The most distinctive residue of this site is an arginine on a helix of the target, a positive charge set among leucines. The target is a universal stress protein from Rhodobacterales, possibly one domain of it. The binder is a 76-residue minibinder. Everything below, structures and effects on binding alike, comes from a structure prediction model; nobody has measured binding.

Target sequence: MSGIIICALDLDRTDHEKPVLRRALQLAQLDGARLDVMTVLPDFGSSMVGGYFPANFRENAQAKARAQLSKMVTETLGEEVDHEVRHVVATGRVYDEVIKAAKADTASLIVMGSHRPNLGDYVIGPNAAHVVRHAPCSVLVVRDTD

Starting binder sequence: MLKEIKFEDEKIELEGEPEKVDGFPLYKIKFGDEKYFAFILGNEILIVNEKYFKENQKKIKKLLKELADFDAKERQ

Computed backbone of the complex, before any changes:
């Protein structure tokens, strides 16, 4: 039975996310699992400003994020890999959407970065910590290596 | 050795002497009533809920070996 690995990425931290993405692909290939690369946008409809945007603004923001995600995968892993992985763009809180996706797909592993300065001991940022506490599966946290 | 993992600005001490799973040190973490197992491999930390670990031991042991192999290759 093949599994699903979810790699959660922050598009604002491209250089720091490359090792996260590489490890996720390596594990997916070894296990014969499907790799879903995922990013989460802010929920535009929950803010006072969000109430003034037409529906196509939200769709355009998702399309732009999907293109940025594809660019990161292509730059990190190559165009062929980008065509083989699934790209997921969600809207909401990072940890809620990652956990929801893992439950919906019955993922076997979530891979994400620590999202903290690289000069601490084993430091796990608030999104990763929340995911660890509530995930339905194993969570691999990859620290920044400077 | 005893290590700490910082969660949401809170430092969590790894409890007790580490047990071993196929030679990999296992560290125990407790959040409220839930227990987690952590495995530290270079700059990577694999964390899993105790219940999930018990139900998926074979898969997790395979994952630990794969991670250790990557860590060894990256050191050289």
């Amino acid at each position: 039975m093949s599994g699903i690995i979810i790699c959660a990425l922050d598009l604002d931290r491209t250089d720091h996310e490359k090792p996260v993405l590489r490890r996720a692909l390596q594990l997916a290939q070894l296990d014969g699992a499907r790799l879903d690369v995922m990013t989460v946008l802010p929920d535009f409809g929950s803010s006072m400003v969000g109430g003034y945007f037409p529906a196509n603004f939200r769709e355009n923001a998702q399309a732009k994020a999907r293109a940025q995600l594809s660019k990161m995968v292509t730059e990190t892993l190559g165009e062929e890999v980008d065509h083989e992985v699934r790209h997921v763009v969600a809207t909401g809180r990072v940890y809620d959407e990652v956990i929801k996706a893992a439950k919906a797909d019955t993922a076997s592993l979530i891979v994400m970065g620590s999202h903290r300065p690289n000069l601490g001991d084993y430091v796990i940022g608030p999104n990763a910590a929340h995911v660890v506490r509530h995930a339905p599966c194993s969570v691999l946290v990859v620290r920044d290596t400077d | 050795m005893l290590k700490e993992i910082k969660f949401e600005d809170e430092k969590i001490e790894l409890e007790g002497e580490p047990e071993k799973v196929d030679g990999f040190p296992l560290y125990k973490i407790k959040f409220g009533d839930e227990k987690y197992f952590a495995f530290i491999l270079g700059n990577e930390i694999l964390i899993v809920n105790e219940k999930y670990f018990k139900e998926n031991q074979k898969k997790i042991k395979k994952l630990l070996k794969e991670l250790a192999d990557f860590d060894a290759k990256e050191r050289q």

The arginine is R23 of the target. Around it lie the target's L27 and L30, with the acidic D31 close by. Next to this helix runs an exposed strand edge, S138 to V142, and a second strand, Y122 to I124, offers another edge. In the starting binder, strand 6 (residues 44 to 48) pairs with the first edge and strand 1 (around residue 6) with the second, while helix 1 lies across the target's helix. Each mutant below is built on the template, meaning the best design so far.

## Mutant 1: K59->E + F70->L

Both positions are on the binder's helix 1. K59 only grazes the target's S108. F70 covers R23, Q26, L27 and L30 of the target.

Under K59->E + F70->L, binding to the target is predicted to be better, and the mutant becomes the template.

L70 touches the same four target residues as the phenylalanine did, and E59 grazes only the target's M1. Elsewhere, the binder's D71 gains a salt bridge with R23, while Y52 loses a hydrogen bond to the backbone of S108. Leucine is smaller but still greasy, which probably explains why the patch stays covered. The contacts do not show which substitution brings the gain.

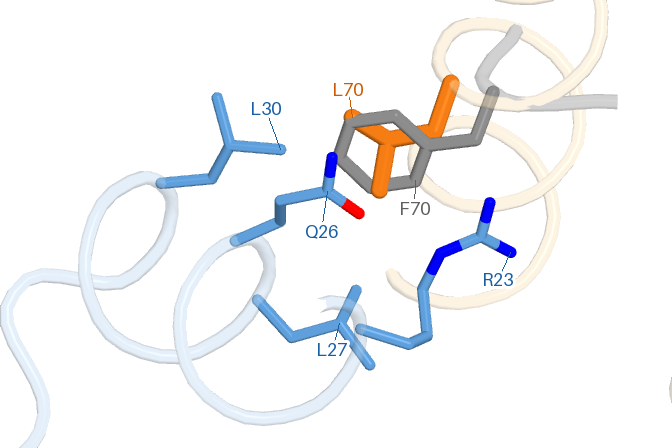
Close-up of F70->L, old side chain gray and new one orange, with the target's R23, Q26, L27 and L30 in blue. Only one of the repeated predictions is pictured each time, with dashes for its possible hydrogen bonds; some don't hold up in repeat predictions, and the text doesn't count them.

## Mutant 2: F7->L + E8->G + E44->N + E74->D

F7, on strand 1, lies against the target's I124, A129 and V132. E8, in the loop after it, hydrogen-bonds through its backbone to I124 and rests on P126. E44, on strand 6, and E74, on helix 1, both form salt bridges with R23; E44 also touches V142.

What F7->L + E8->G + E44->N + E74->D does to binding is, by prediction, strengthen it. The mutant becomes the template.

L7 keeps only I124, and G8 keeps its backbone bond but leaves P126. N44 now hydrogen-bonds to R23, and D74 retains the salt bridge. The binder's F31 gains A129, while D71 lets go of R23. Several contacts shrink, so the contact list does not explain the improvement, and the four substitutions cannot be told apart. R23 probably remains well served because one acid and one polar side chain still face its charge.

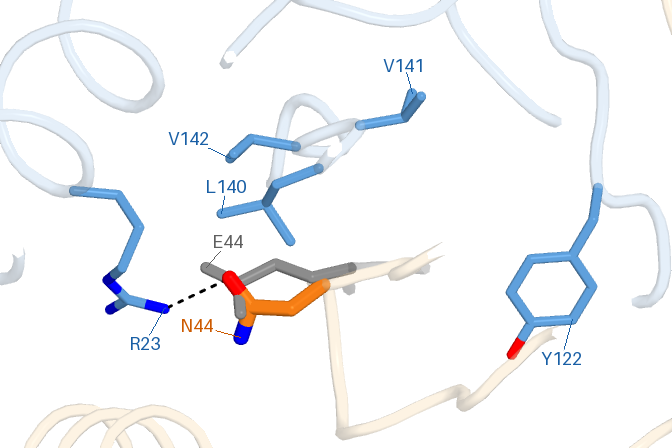
Close-up of E44->N with the target's R23, Y122, L140, V141 and V142.

## Mutant 3: K6->V + G32->K

K6, in the middle of strand 1, pairs through its backbone with the target's Y122 and I124, and its side chain lies on V123. G32, in a loop, comes only just within reach of the target's R133.

Should K6->V + G32->K be made, recognition of the target is expected to continue more or less unaltered. The template stays.

V6 keeps every contact K6 had. K32 now rests against R133, but the neighboring F31 gives up its own contact there. Position 6 probably tolerates the swap because its hydrogen bonds come from the backbone, not the side chain.

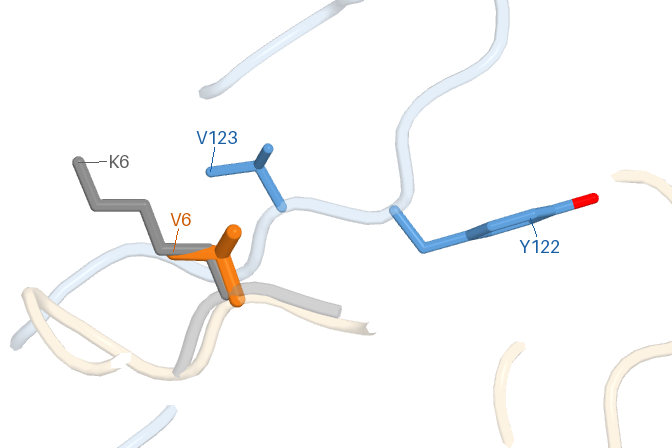
Close-up of K6->V with the target's Y122 and V123.

## Mutant 4: N44->T + E66->N

N44 hydrogen-bonds to the target's R23. E66, on helix 1, rests on L30 but sits near D31, a like charge.

Under N44->T + E66->N, the predicted affinity of this binder hardly moves. The template is kept.

T44 gives up R23 and touches the target's L140 and V142 instead. N66 still rests on L30, now without a charge beside D31. The binder's N43 trades its packing against R143 for a hydrogen bond to that residue's backbone. Perhaps the lost bond to R23 matters little while D74 still pairs with it, or perhaps gains and losses cancel.

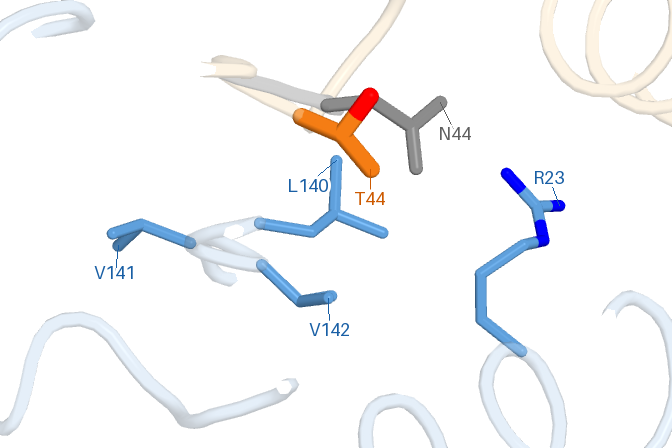
Close-up of N44->T with the target's R23, L140, V141 and V142.

## Mutant 5: L41->A + K62->R

L41, on strand 5, has no steady contact with the target. K62, on helix 1, forms a salt bridge with the target's D31.

Binding strength for the L41->A + K62->R mutant seems, in the model, higher than for the template, so it takes over that role.

R62 keeps the salt bridge and adds a hydrogen bond to the backbone of L30. A41 still touches nothing. Elsewhere the binder's N43 gains a hydrogen bond to T145 and F31 reaches V132, while Y36 loses its packing on R133. A likely contribution is that arginine keeps lysine's positive charge and can form more hydrogen bonds, though the effect of L41->A is not separated out.

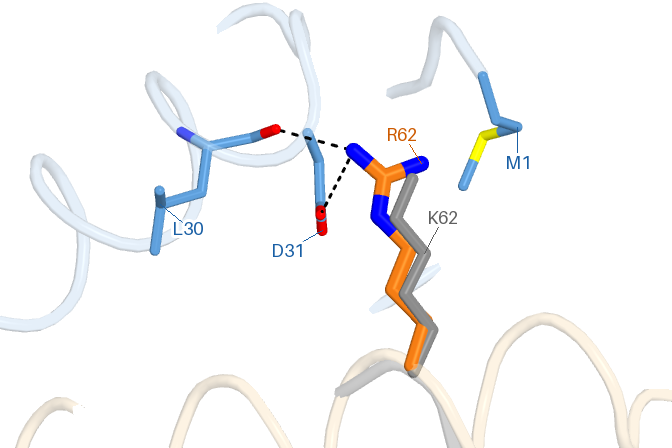
Close-up of K62->R with the target's M1, L30 and D31.

## Mutant 6: N43->Y + I45->W + R62->M + L70->Q

N43, in the loop before strand 6, bonds to the target's R143 backbone to backbone, rests on it and hydrogen-bonds to T145. I45 lies against Y122, I124 and R143, and its backbone pairs with V141. R62 holds D31 and the backbone of L30. L70 covers R23, Q26, L27 and L30.

Change: N43->Y + I45->W + R62->M + L70->Q. Predicted effect on the binder's hold on the target: much looser. The template stands.

Y43 and W45 keep their backbone bonds and most of their packing, although Y43 loses the hydrogen bond to T145. M62 has no charge to offer D31, and Q70 touches only R23. Putting a polar glutamine where leucines need covering is one plausible cause, but the four substitutions are not separable.

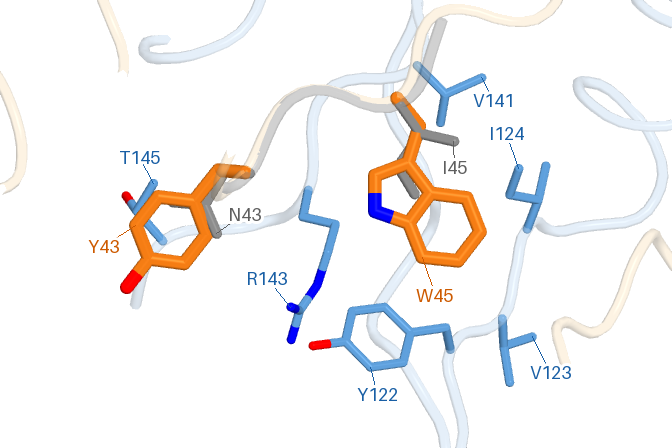
Close-up of N43->Y and I45->W with the target's Y122, V123, I124, V141, R143 and T145.

## Mutant 7: L7->K + L70->Y

L7 on strand 1 rests on the target's I124. L70 covers the patch of R23, Q26, L27 and L30.

Under L7->K + L70->Y, binding to the target is predicted to be far worse. The template is unchanged.

The binder settles in a shifted position. K7 leaves I124 and just brushes R133, and Y70 keeps R23 and Q26 but loses both leucines. K6 loses its backbone bond with Y122 and its place on V123, while the binder's I12 now pairs with I124. Lysine's charge is probably a poor replacement for a greasy side chain on I124, though the tyrosine may share the blame.

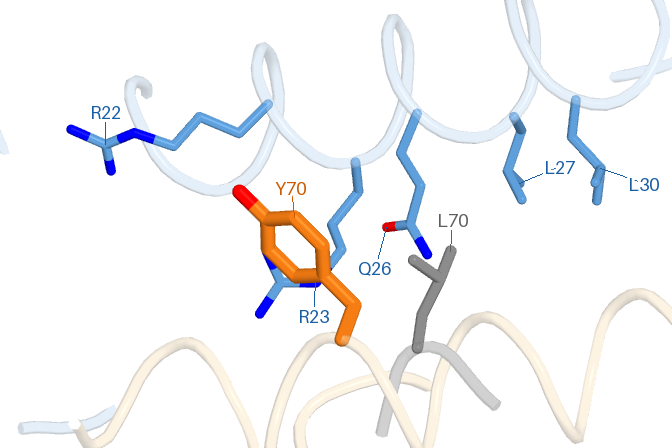
Close-up of L70->Y with the target's R22, R23, Q26, L27 and L30.

## Mutant 8: P18->G + D22->H + N44->V + E66->N

P18 and D22 are in loops away from the target. N44 hydrogen-bonds to R23, and E66 rests on L30 near D31.

What P18->G + D22->H + N44->V + E66->N does to binding is, by prediction, weaken it. The template stays.

V44 touches L140 and V142 but no longer R23, and N66 stays on L30. N43 loses its packing on R143 and its bond to T145. T44 made the same trade at position 44 in Mutant 4 without harm, so the contacts do not settle the matter. One possibility is that glycine, more flexible than proline, loosens its loop.

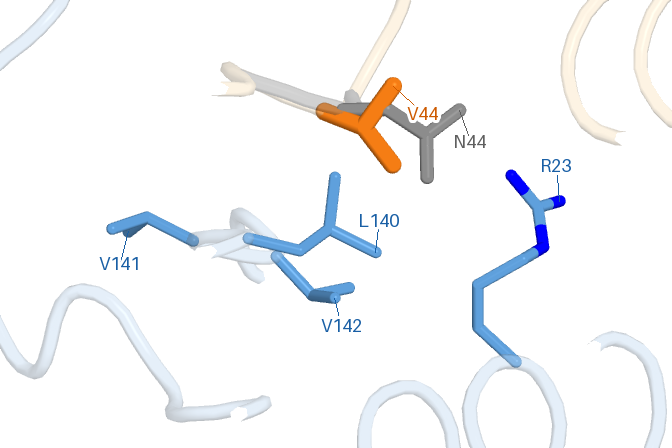
Close-up of N44->V with the target's R23, L140, V141 and V142.

## Mutant 9: Y52->Q + L67->Y

Both residues are on helix 1. Y52 lies against the target's P136, C137 and S138, and L67 against L27 and L140.

Should Y52->Q + L67->Y be made, recognition of the target is expected to deteriorate badly. The template remains.

Q52 hydrogen-bonds to the backbone of P136 but packs only against C137. Y67 keeps both its contacts and adds R23. On strand 6, I45 lets go of I124 and R143. Glutamine lacks the aromatic ring that tyrosine lays against this loop, which may be part of the cause; the larger side chain at 67 may be another.

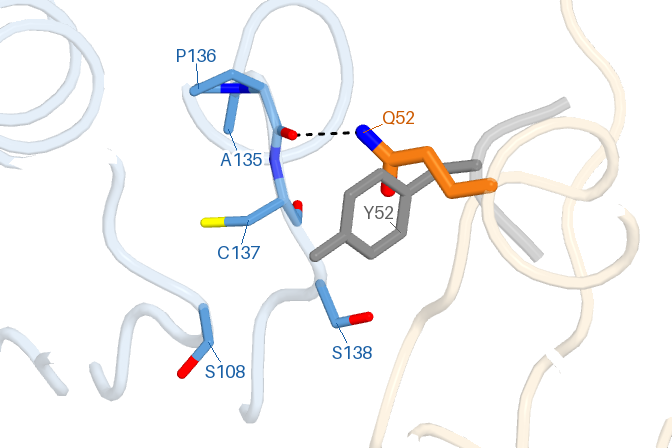
Close-up of Y52->Q with the target's S108, A135, P136, C137 and S138.

## Mutant 10: L2->M + Y52->M

L2, near the start of the binder, rests on the target's Y122. Y52 lies against P136, C137 and S138.

Under L2->M + Y52->M, the predicted affinity of this binder moves downward. The template holds.

M2 has no steady contact, and M52 keeps P136 and C137 but not S138. Y36 loses its hydrogen bond to the backbone of R133, and N43 its bond to T145. Methionine is greasy but not aromatic, so the missing ring may again matter, with L2->M as a possible partner in the loss.

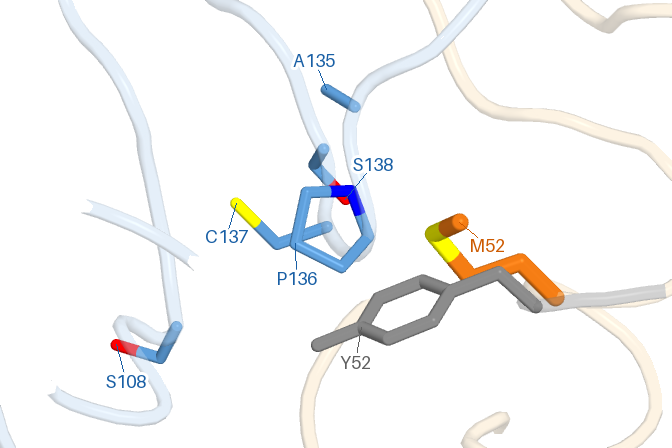
Close-up of Y52->M with the target's S108, A135, P136, C137 and S138.

## Mutant 11: V48->M + E66->N

V48, at the end of strand 6, touches the target's S138. E66 rests on L30 beside the like-charged D31.

Binding strength for the V48->M + E66->N mutant seems, in the model, about level with the template, which is retained.

M48 still touches S138. N66 stays on L30 and now hydrogen-bonds to D31, while N43 loses its bond to T145. Asparagine carries no charge, so it can probably sit beside D31 without repulsion, yet no overall gain appears.

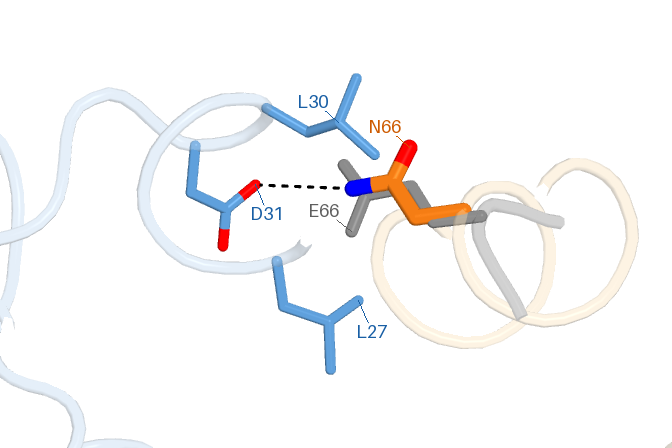
Close-up of E66->N with the target's L27, L30 and D31.

## Mutant 12: D33->A + N43->L + L46->A + L70->F

D33 merely skims the target's R133. N43 holds R143 and T145, L46 on strand 6 rests on L140, and L70 covers the R23 patch.

Change: D33->A + N43->L + L46->A + L70->F. Predicted effect on the binder's hold on the target: looser. The template stays.

F70 touches the same four residues as L70. L43 keeps its backbone bond but only packs on T145. A46 has little contact left with L140, and A33 has none with the target. The binder's E10 gains a salt bridge with R133, evidently not enough to compensate. Alanine is probably too small to fill leucine's place at 46, though no substitution is isolated.

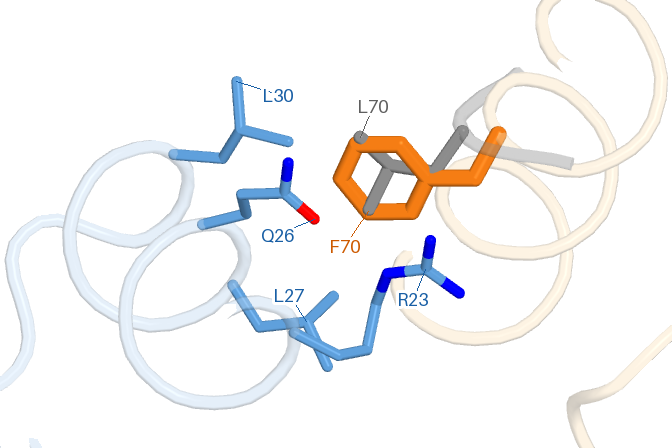
Close-up of L70->F with the target's R23, Q26, L27 and L30.

## Mutant 13: N44->L + I45->Y + L46->E + D74->Q

Three neighbors on strand 6 change together with one helix residue. N44 and D74 both hold R23, I45 lies on Y122, I124 and R143 while pairing with V141, and L46 rests on L140.

Under N44->L + I45->Y + L46->E + D74->Q, binding to the target is predicted to be far worse. The template is kept.

The model cannot place this binder with confidence, so there are no new contacts to interpret. A charged glutamate in place of the leucine facing L140 is a likely problem, but any of the four could contribute.

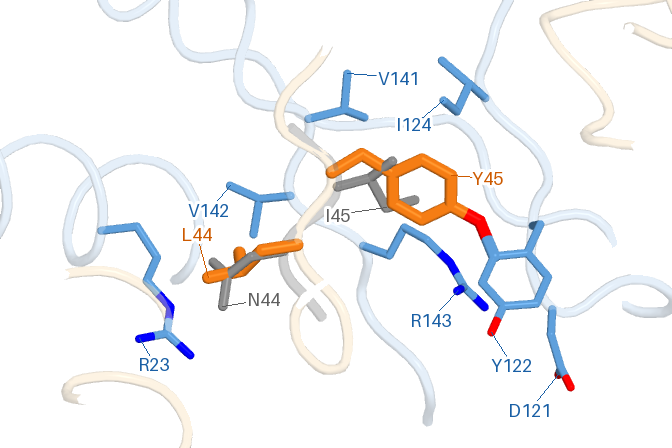
Close-up of N44->L and I45->Y with the target's R23, D121, Y122, I124, V141, V142 and R143.

## Mutant 14: G32->Q + N43->R + I60->E + L70->Y

G32 approaches the target's R133, and I60 on helix 1 approaches S138, both without firm contact. N43 holds R143 and T145, and L70 covers the R23 patch.

What G32->Q + N43->R + I60->E + L70->Y does to binding is, by prediction, leave it roughly as is. The template stays.

Q32 forms a backbone hydrogen bond to R133, E60 bonds to S138, and R43 keeps its backbone bond to R143 and adds a salt bridge with D146. Y70 loses L27 but, unlike in Mutant 7, keeps L30. The new polar contacts may simply offset what is lost at L27 and T145.

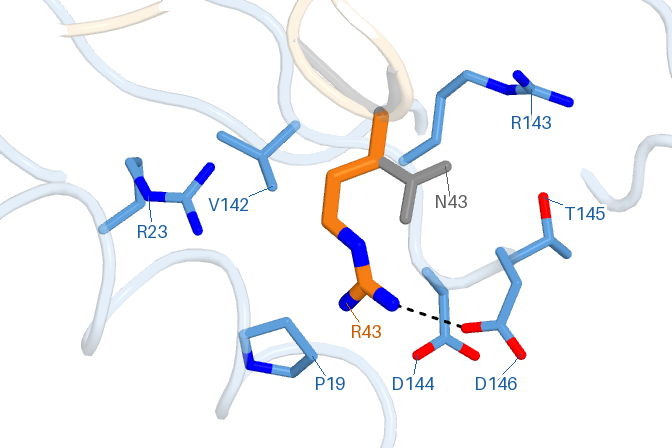
Close-up of N43->R with the target's P19, R23, V142, R143, D144, T145 and D146.

## Mutant 15: N43->K + E66->N

N43 pairs with R143 through its backbone, packs on it and bonds to T145. E66 sits on L30 near D31.

Should N43->K + E66->N be made, recognition of the target is expected to continue much as before. The template remains.

K43 keeps only the backbone bond, and N66 keeps L30. E10 gains a salt bridge with R133. The backbone bond probably does much of the work at 43, since it survives the change of side chain.

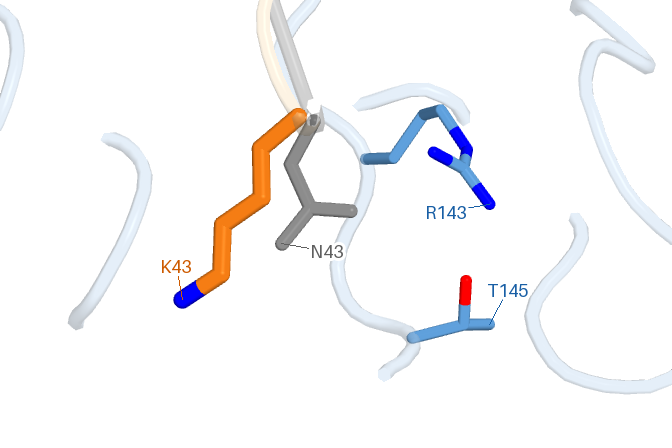
Close-up of N43->K with the target's R143 and T145.

## Mutant 16: N44->R + I45->V + R62->W + L70->Y

N44 bonds to R23, I45 lies on Y122, I124 and R143 and pairs with V141, R62 holds D31 and the backbone of L30, and L70 covers the R23 patch.

Under N44->R + I45->V + R62->W + L70->Y, the predicted affinity of this binder moves sharply downward. The template stands.

Again the model gives no reliable placement, so new contacts cannot be read. An arginine at 44 would bring a positive charge toward R23, a likely source of repulsion, but the other three changes may matter as much.

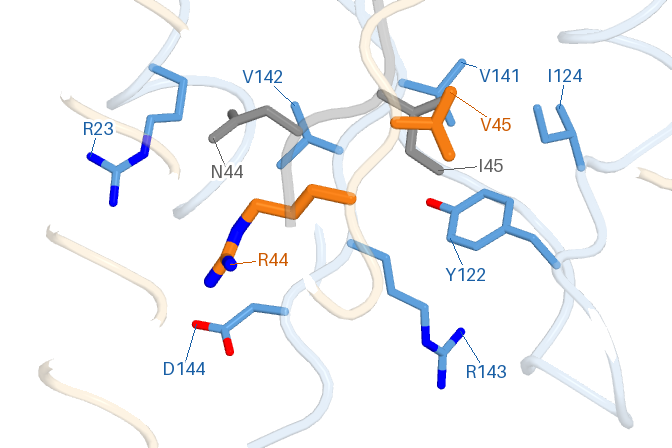
Close-up of N44->R and I45->V with the target's R23, Y122, I124, V141, V142, R143 and D144.

## The best design

The overall best is the template set by Mutant 5. It carries F7->L, E8->G, L41->A, E44->N, K59->E, K62->R, F70->L and E74->D, and is predicted to bind far better than the starting binder.

Final binder sequence: MLKEIKLGDEKIELEGEPEKVDGFPLYKIKFGDEKYFAFIAGNNILIVNEKYFKENQKEIKRLLKELADLDAKDRQ

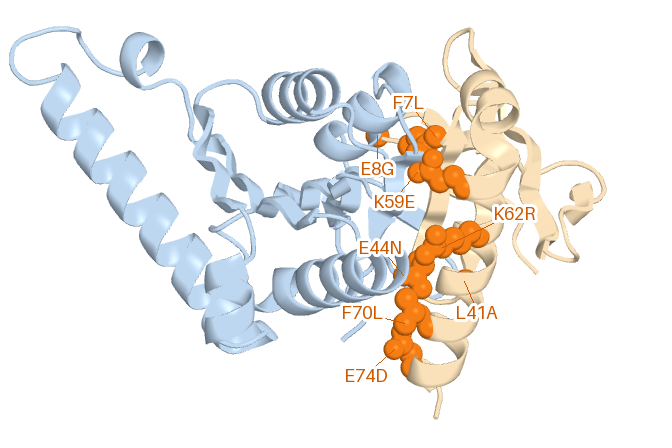
The whole final complex, target pale blue and binder pale orange, with the side chains that differ from the start as orange spheres.

## What this target wants from a binder

The predictions favor two strands that pair with the target's edges and a helix that covers its leucines while answering its charges. Most substitutions were tried in company, so these are leanings rather than rules.

On the helix, position 70 favors a greasy side chain over L27 and L30. Leucine and phenylalanine both cover the patch, tyrosine gives mixed results, and glutamine appears only in a much weaker mutant. Position 62 favors a positive charge for D31, with arginine in the best design. Position 74 favors an acid for R23. Position 52 favors tyrosine against P136 and C137, as both replacements came with losses. At 66, asparagine is tolerated but brings no clear gain.

On strand 6, isoleucine at 45 and leucine at 46 look worth keeping, since every mutant that changed either one was predicted weaker. Position 44 favors a small polar residue near R23: asparagine serves well and threonine is tolerated, while a positive charge there is best avoided. At 43 the backbone bond to R143 persists through varied side chains, and lysine and arginine are tolerated.

On strand 1, position 6 works through its backbone and accepts valine, while position 7 favors a greasy residue on I124 and lysine looks risky.